Designing an antibody against a DUF3297 family protein

The target is a DUF3297 family protein from Aquabacterium sp., possibly a single domain of it. The site combines helix, strand and loop residues, with hydrophobic side chains lying among charged ones. The binder is an antibody Fv.

Target sequence: MTDTAKPELPDHLSIDPRSPHHVREIFQHDIGVRFNDKDRFDVEEYCVSEGWIKVAAGKSVDRKGRPLMIKLKGKVEVFYR

Starting design: VH: QVQLVQSGAEVKKPGSSVKVSCKASGGSISNYVISWVRQAPGQGLEWMGWILSSLGNTNYAQKFQGRVIITADESSNTAYMELNSLKSEDTAVYYCAKESYILYKETGSVRLQPLDIWGQGTMVTVSS VL: DIVLTQTPLSLPVSLGDQASISCRSSQSVVEFGASPRLHWYLQKPGQSPKLLIYKVSERASGVPDRFSGSGSGTDFTLKISRVEAEDLGVYFCSQVNRYQTITFGAGTKLELK

Structure prediction before any mutation:
Amino acid sequence: MTDTAKPELPDHLSIDPRSPHHVREIFQHDIGVRFNDKDRFDVEEYCVSEGWIKVAAGKSVDRKGRPLMIKLKGKVEVFYR
Amino acid sequence: QVQLVQSGAEVKKPGSSVKVSCKASGGSISNYVISWVRQAPGQGLEWMGWILSSLGNTNYAQKFQGRVIITADESSNTAYMELNSLKSEDTAVYYCAKESYILYKETGSVRLQPLDIWGQGTMVTVSS
Amino acid sequence: DIVLTQTPLSLPVSLGDQASISCRSSQSVVEFGASPRLHWYLQKPGQSPKLLIYKVSERASGVPDRFSGSGSGTDFTLKISRVEAEDLGVYFCSQVNRYQTITFGAGTKLELK
Repeated sequence: MTDTAKPELPDHLSIDPRSPHHVREIFQHDIGVRFNDKDRFDVEEYCVSEGWIKVAAGKSVDRKGRPLMIKLKGKVEVFYR
Repeated sequence: QVQLVQSGAEVKKPGSSVKVSCKASGGSISNYVISWVRQAPGQGLEWMGWILSSLGNTNYAQKFQGRVIITADESSNTAYMELNSLKSEDTAVYYCAKESYILYKETGSVRLQPLDIWGQGTMVTVSS
Repeated sequence: DIVLTQTPLSLPVSLGDQASISCRSSQSVVEFGASPRLHWYLQKPGQSPKLLIYKVSERASGVPDRFSGSGSGTDFTLKISRVEAEDLGVYFCSQVNRYQTITFGAGTKLELK
């Protein structure tokens, strides 16, 4: 018998494994993020209670190819798919 | 149906440049991201960069930064890849390929989809 | 900066065999709200690459159901349930990272014994 129970989604979660807000177990599941009532597929970090997502900023990258990150404030909903 | 037709084979000397064209039909180039991918004889695929002509955005693989220039001309519905300072190891088939994208207006960033339509390839041979 | 390691590099088969090709990424390719952008392409001899499977498991238009993709985290697999002559060629896995750069695995040549 496999244990596939889904943990409660945290208020604050990051896909960056170096972040203190990274919870490895949760990423075994497909996690949806909706921002201002629209599905987002570019989210790298969220906080529901503070109402923000972090996404790559701008249309260009630095000379090492790394996008700049910005915080977008708004309504955040998270769910398992 | 979108199709990508590339310019013909080229033979170049070391130190020169090549500019390969990729003409789209069945749809406007402004609706897509165009990537350039090369394949040396008997070797695998190597992504070089892409352009989103409607926003003027480009992204280049670090290996080619400074040597590759990717451009587009929406009036002719054609993308171009120019590779400078050619060496013998640049001998390869060069492909253009299109991909759809999602635009996020707040940041102007894009999320790429898979490369679903490929050009026929252009052989570039660099020899002295 | 994500490296994709394909195994095997050469896969000799008889027609009708099941074939399995592995693609391992150097880092997790997990994303919020979407299947990972891990794709498979087939390049038949003398042809351009063609999209076969996208987002791990979705078959491209016209791809027969004997092709299936699976995997999660860093480990991904392409399976062919019964190899046909038209399936011969080189299979490449590919990923799109959060910087919108693309990498390919080195390829797996599916060939007759």

H: and L: mark the binder's heavy and light chains, unprefixed residues belong to the target, and numbering is sequential along each chain. All structures and all effects of edits are inferred computationally, not measured.

At the start, CDR-H3 meets R40, F41, D42, I70 and L72, while CDR-L1 reaches a hydrophobic patch around F27 and I31. Each variant is built on, and compared with, the best design so far, called the current lead.

1. L:P36Y replaces a CDR-L1 proline that has no steady target contact. Predicted binding is essentially unchanged, and the starting design remains the current lead. The tyrosine lies against D30 and hydrogen bonds to it, but the pose shifts, and the new contact brings no net gain.

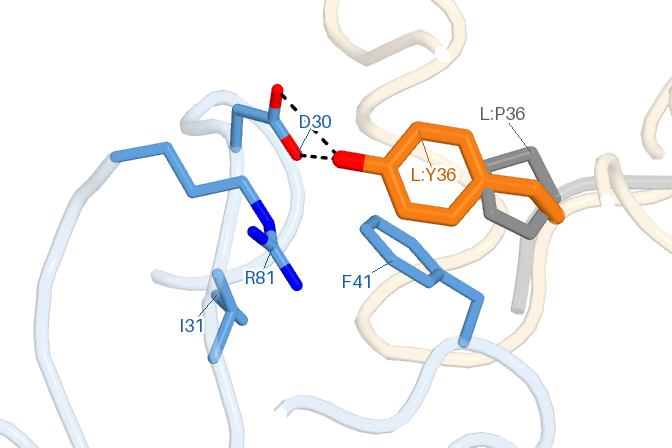
L:P36Y near D30, I31, F41 and R81, with the old binder laid onto the new pose, the old side chain gray, the new one orange and target residues blue. Dashes in these pictures mark polar contacts in a single prediction; the text goes by what most predictions agree on, which may be fewer bonds.

2. L:G33S + L:A34P + L:P36Y edits three CDR-L1 positions. The glycine's backbone hydrogen bonds to I31 and R81, the alanine rests on F41, and the proline has no steady partner. The modelled interface improves greatly, and all three edits enter the current lead. L:S33 hydrogen bonds to D30 and R81, L:P34 grazes D30, and L:Y36 takes over the contact with F41. The loop may be better shaped for the site, but no single edit can be credited, and L:P36Y alone was neutral.

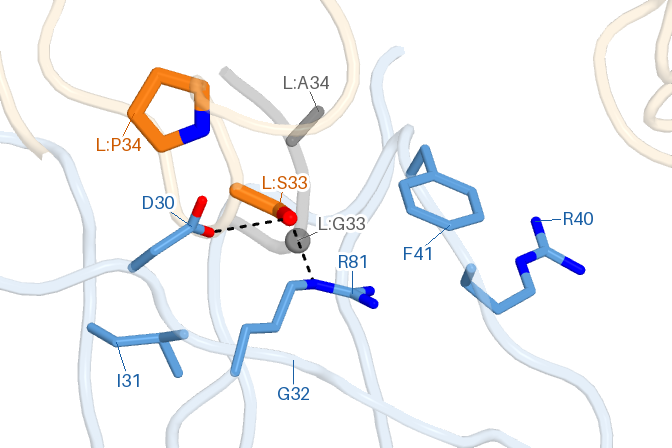
L:G33S and L:A34P beside D30, I31, F41 and R81.

3. L:S33P removes the serine that bonds to D30 and R81. The calculation strongly disfavors it. Proline contacts I31, R40 and F41 but makes neither hydrogen bond, and neighboring L:F32 trades its backbone bond to I31 for one to V43. A rigid residue with no hydrogen bond donor probably distorts this part of the loop.

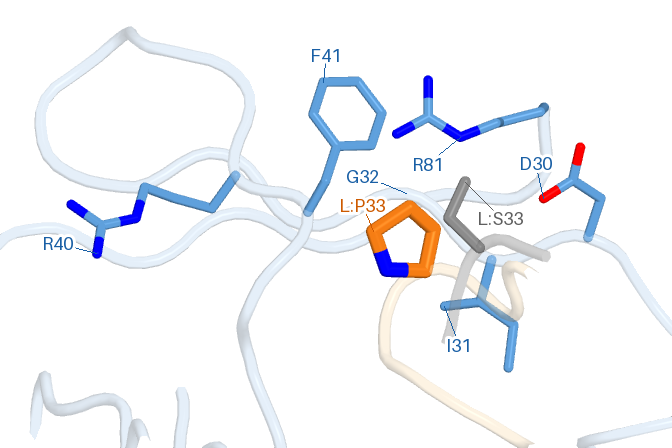
L:S33P among D30, I31, R40, F41 and R81.

4. L:S33D puts a negative charge in place of the same serine. The variant is predicted to bind more weakly. Aspartate forms a salt bridge with R81 and touches F41, but the bond to D30 is gone. A carboxylate likely suits the arginine better than it suits the acidic D30 nearby.

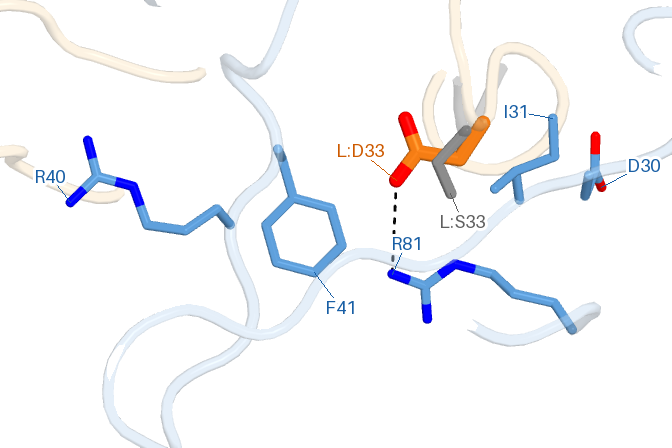
L:S33D near D30, F41 and R81.

5. H:T107L changes a CDR-H3 threonine resting against A57 and I70. The modelled interface deteriorates sharply. Leucine contacts V55 and I70, and the pose shifts. Even with these hydrophobic partners, the larger side chain may not fit the space.

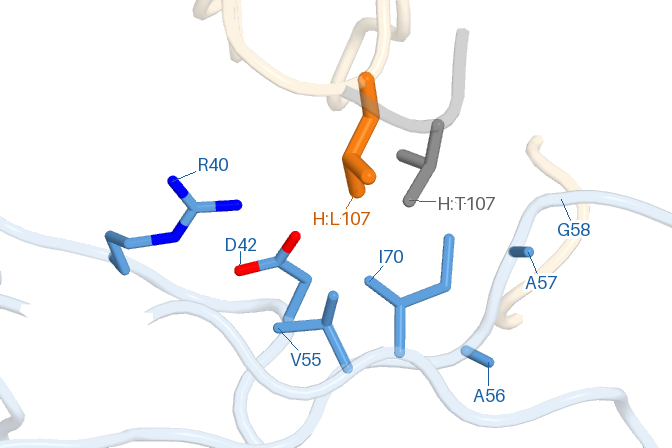
H:T107L near V55, A57 and I70.

6. L:R37F replaces a CDR-L1 arginine with no steady target contact. This is computed to be favorable and joins the current lead. The phenylalanine only brushes F41, while L:S33 gains contact with F41 and L:R98 with I15. The benefit may be partly indirect, with the ring helping to settle the loop.

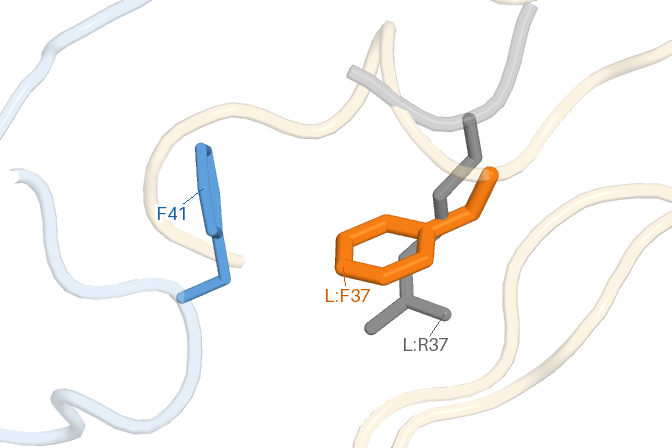
L:R37F beside F41.

7. H:Y104W + H:S109T + L:Y36W alters both chains. H:Y104 lies against R40 and D42 and bonds to the F41 backbone, H:S109 skims A56 and G58, and L:Y36 contacts F41 and bonds to R81. Predicted binding is much weaker. In a shifted pose, H:W104 only grazes K59, H:T109 bonds to D42, and L:W36 keeps F41 but not R81. The salt bridge from H:E106 to R40 also breaks. The blame cannot be divided among the three edits.

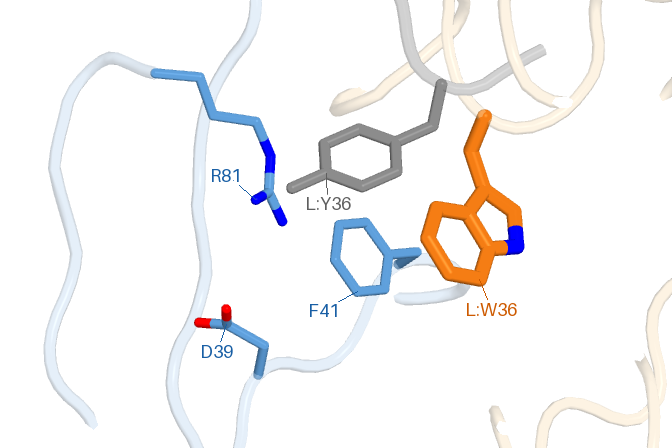
L:Y36W near D39, F41 and R81.

8. H:Y104R changes only the tyrosine that engages R40, D42 and the F41 backbone. The edit is computed to be very unfavorable. The pose shifts, leaving the arginine near the like-charged K59, and H:E106 loses R40 and L72. Both variants lacking this tyrosine lose those contacts, which suggests that it anchors CDR-H3.

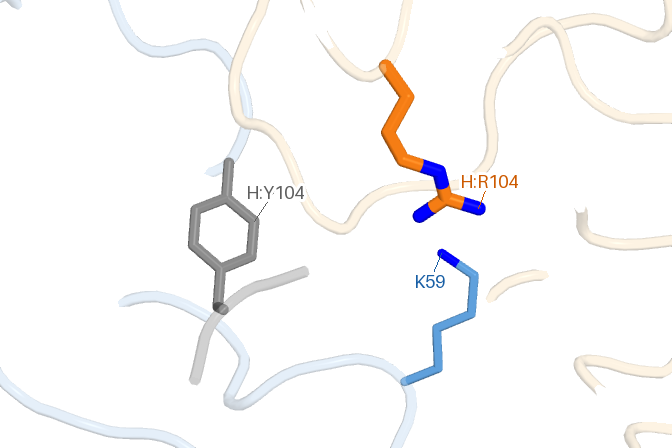
H:Y104R near K59, with the old binder laid onto the new pose.

9. L:S35K replaces a CDR-L1 serine that hydrogen bonds to D30. The modelled interface deteriorates. Despite its opposite charge, lysine makes only glancing contact with D30. It is probably too long and flexible to reproduce the close hydrogen bond.

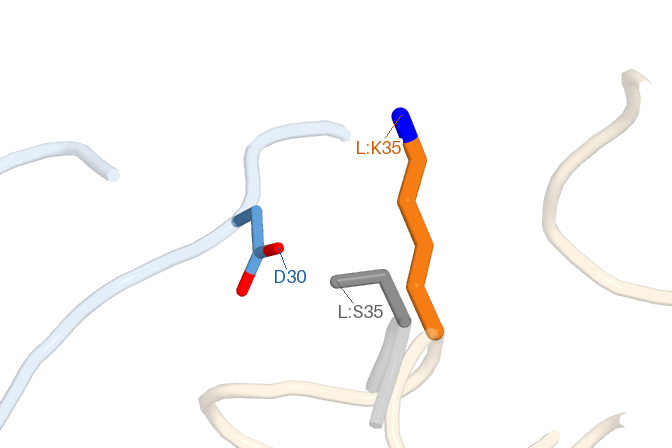
L:S35K beside D30.

10. L:F37P removes the ring that brushes F41. The calculation disfavors the change. Proline finds no steady partner, and L:R98 loses I15, consistent with the phenylalanine supporting contacts beyond its own.

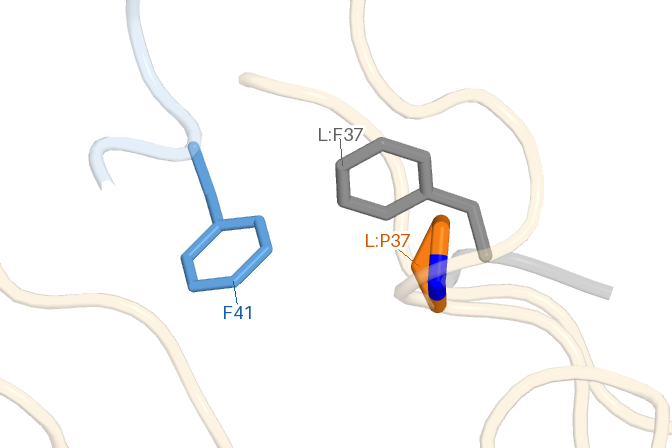
L:F37P near F41.

11. H:T58I + L:F32L + L:F37T edits three residues. H:T58, in CDR-H2, has a backbone bond to K59, and L:F37 lightly touches F41. L:F32 sits among L13, I15, F27, I31, V33, V43, E44 and Y46. Predicted binding is weaker. H:I58 only skims K59, L:T37 has no steady contact, and L:L32 no longer reaches L13, V33 or E44. Leucine may underfill the pocket, though its effect is not isolated.

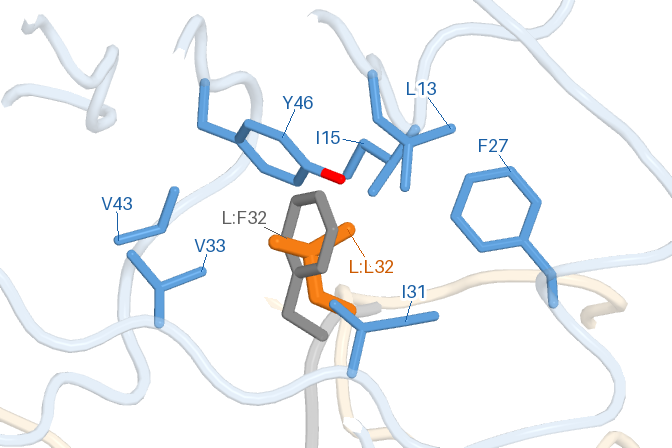
L:F32L among L13, I15, F27, I31, V33, V43 and Y46.

12. L:R98H replaces the CDR-L3 arginine that lies against I15 and forms a salt bridge with E44. It is heavily disfavored by the calculation. No reliable pose emerges, so new contacts cannot be read. Histidine, shorter and mostly uncharged, would probably fail to sustain the salt bridge.

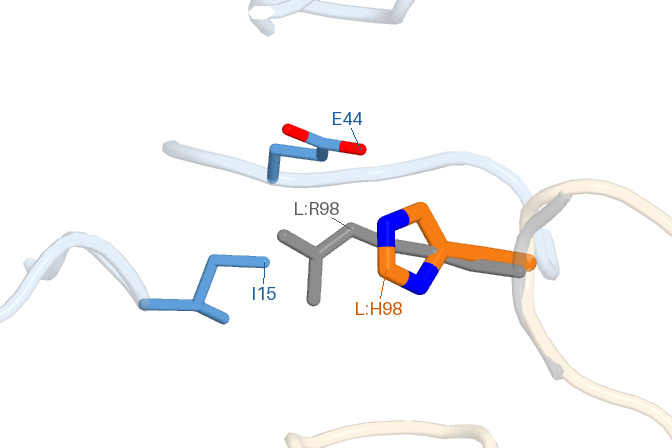
L:R98H near I15 and E44, with the variant laid onto the earlier design's pose.

13. L:F37Y adds a hydroxyl to the ring at the edge of F41. The variant is predicted to bind more weakly. Tyrosine hydrogen bonds to the F41 backbone, yet L:F32 loses V33 and L:S33 loses F41. Accommodating the hydroxyl may nudge the loop out of place, so an aromatic ring alone does not seem sufficient.

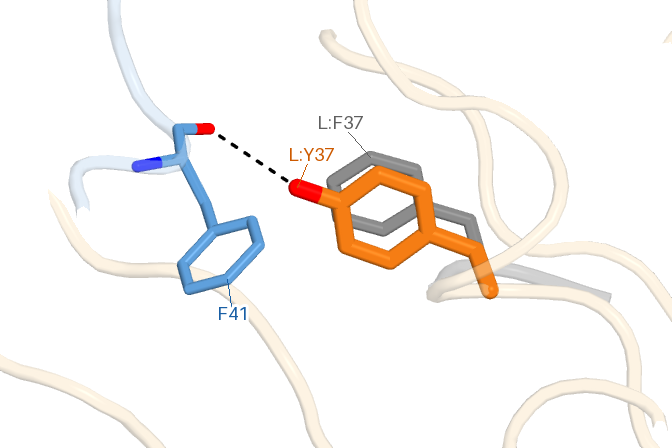
L:F37Y beside F41.

14. L:E31Q neutralizes a CDR-L1 glutamate in slight contact with I15 and F27. The modelled interface improves, and the edit is carried into the current lead. Glutamine touches the same pair just as lightly, while H:R111 gains D42, and framework residues L:S72 and L:G73 reach D30. The local contacts do not explain the gain, though shedding a charge beside a hydrophobic patch may help.

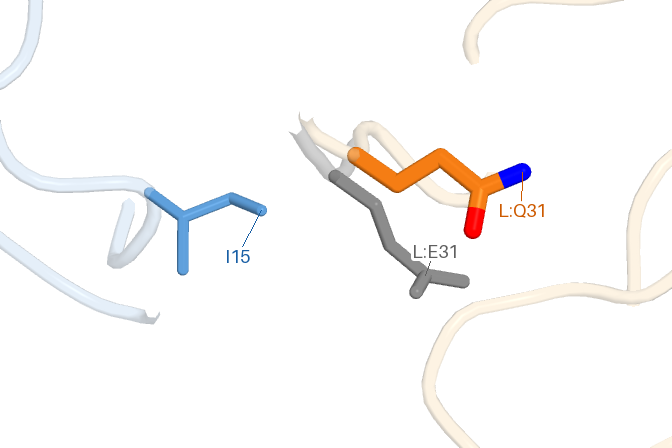
L:E31Q beside I15.

15. L:S33E replaces a serine that now bonds to R81 and the I31 backbone and also contacts F41. The result is computed to be unfavorable. Glutamate keeps a backbone bond to I31 and forms a salt bridge with R81, but its charge lies close to D30, and L:G73 loses its bond to that residue. As with aspartate, the acidic neighbor probably outweighs the salt bridge.

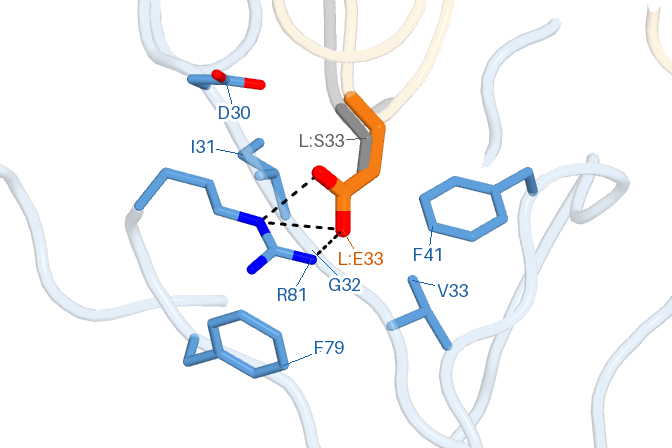
L:S33E among D30, I31, G32, F41 and R81.

16. L:S35N changes the serine that bonds to D30 through both backbone and side chain. Predicted binding stays about the same, so the current lead stands. Asparagine still hydrogen bonds to D30, although a few contacts elsewhere lapse. Unlike lysine, a compact neutral donor appears to be tolerated.

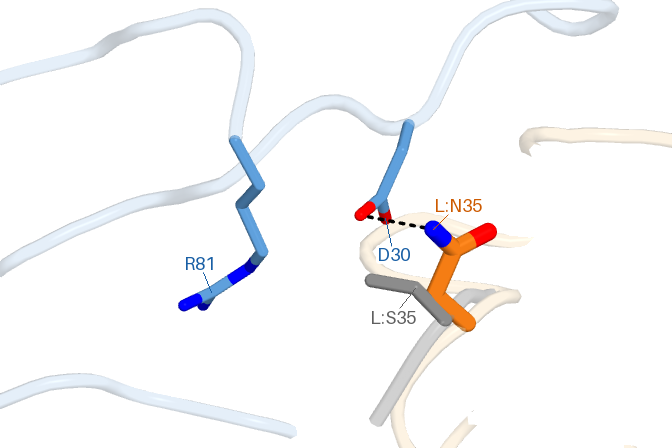
L:S35N near D30 and R81.

The best design overall is variant 14, which carries L:E31Q + L:G33S + L:A34P + L:P36Y + L:R37F, all in CDR-L1. It is predicted to bind much more tightly than the starting design, and its interface is modelled with confidence.

Final design: VH: QVQLVQSGAEVKKPGSSVKVSCKASGGSISNYVISWVRQAPGQGLEWMGWILSSLGNTNYAQKFQGRVIITADESSNTAYMELNSLKSEDTAVYYCAKESYILYKETGSVRLQPLDIWGQGTMVTVSS VL: DIVLTQTPLSLPVSLGDQASISCRSSQSVVQFSPSYFLHWYLQKPGQSPKLLIYKVSERASGVPDRFSGSGSGTDFTLKISRVEAEDLGVYFCSQVNRYQTITFGAGTKLELK

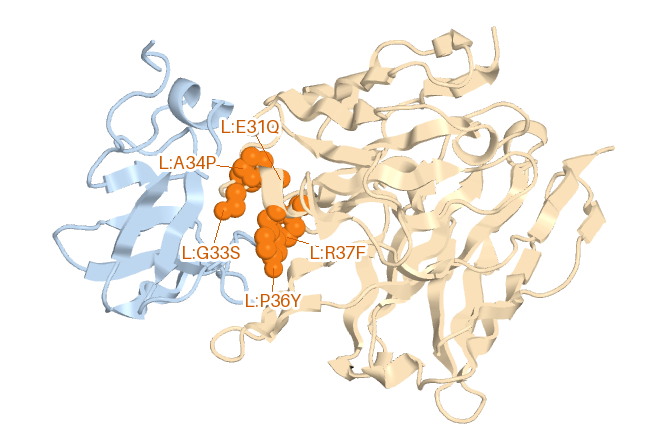
The final complex, with the target pale blue, the binder pale orange and the side chains that differ from the start as orange spheres.

The predictions favor keeping the original anchors: tyrosine at H:104 against R40, F41 and D42, threonine at H:107 beside A57, and arginine at L:98 paired with E44. L:F32 fills the hydrophobic pocket, H:E106 pairs with R40 and H:R111 bonds to the F41 backbone, though none of these three is tested alone.

Around them, the calculations favor compact, neutral hydrogen bonders near D30 and R81: serine at L:33, and serine or asparagine at L:35. They also prefer glutamine to glutamate at L:31 and a plain phenyl ring at L:37, while L:P34 and L:Y36 are supported only as a set with L:S33. The choices to avoid are acids or proline at L:33, lysine at L:35, proline or tyrosine at L:37, histidine at L:98, arginine at H:104 and leucine at H:107. On this target, a new salt bridge or hydrogen bond can still come with weaker predicted binding when neighboring contacts are lost.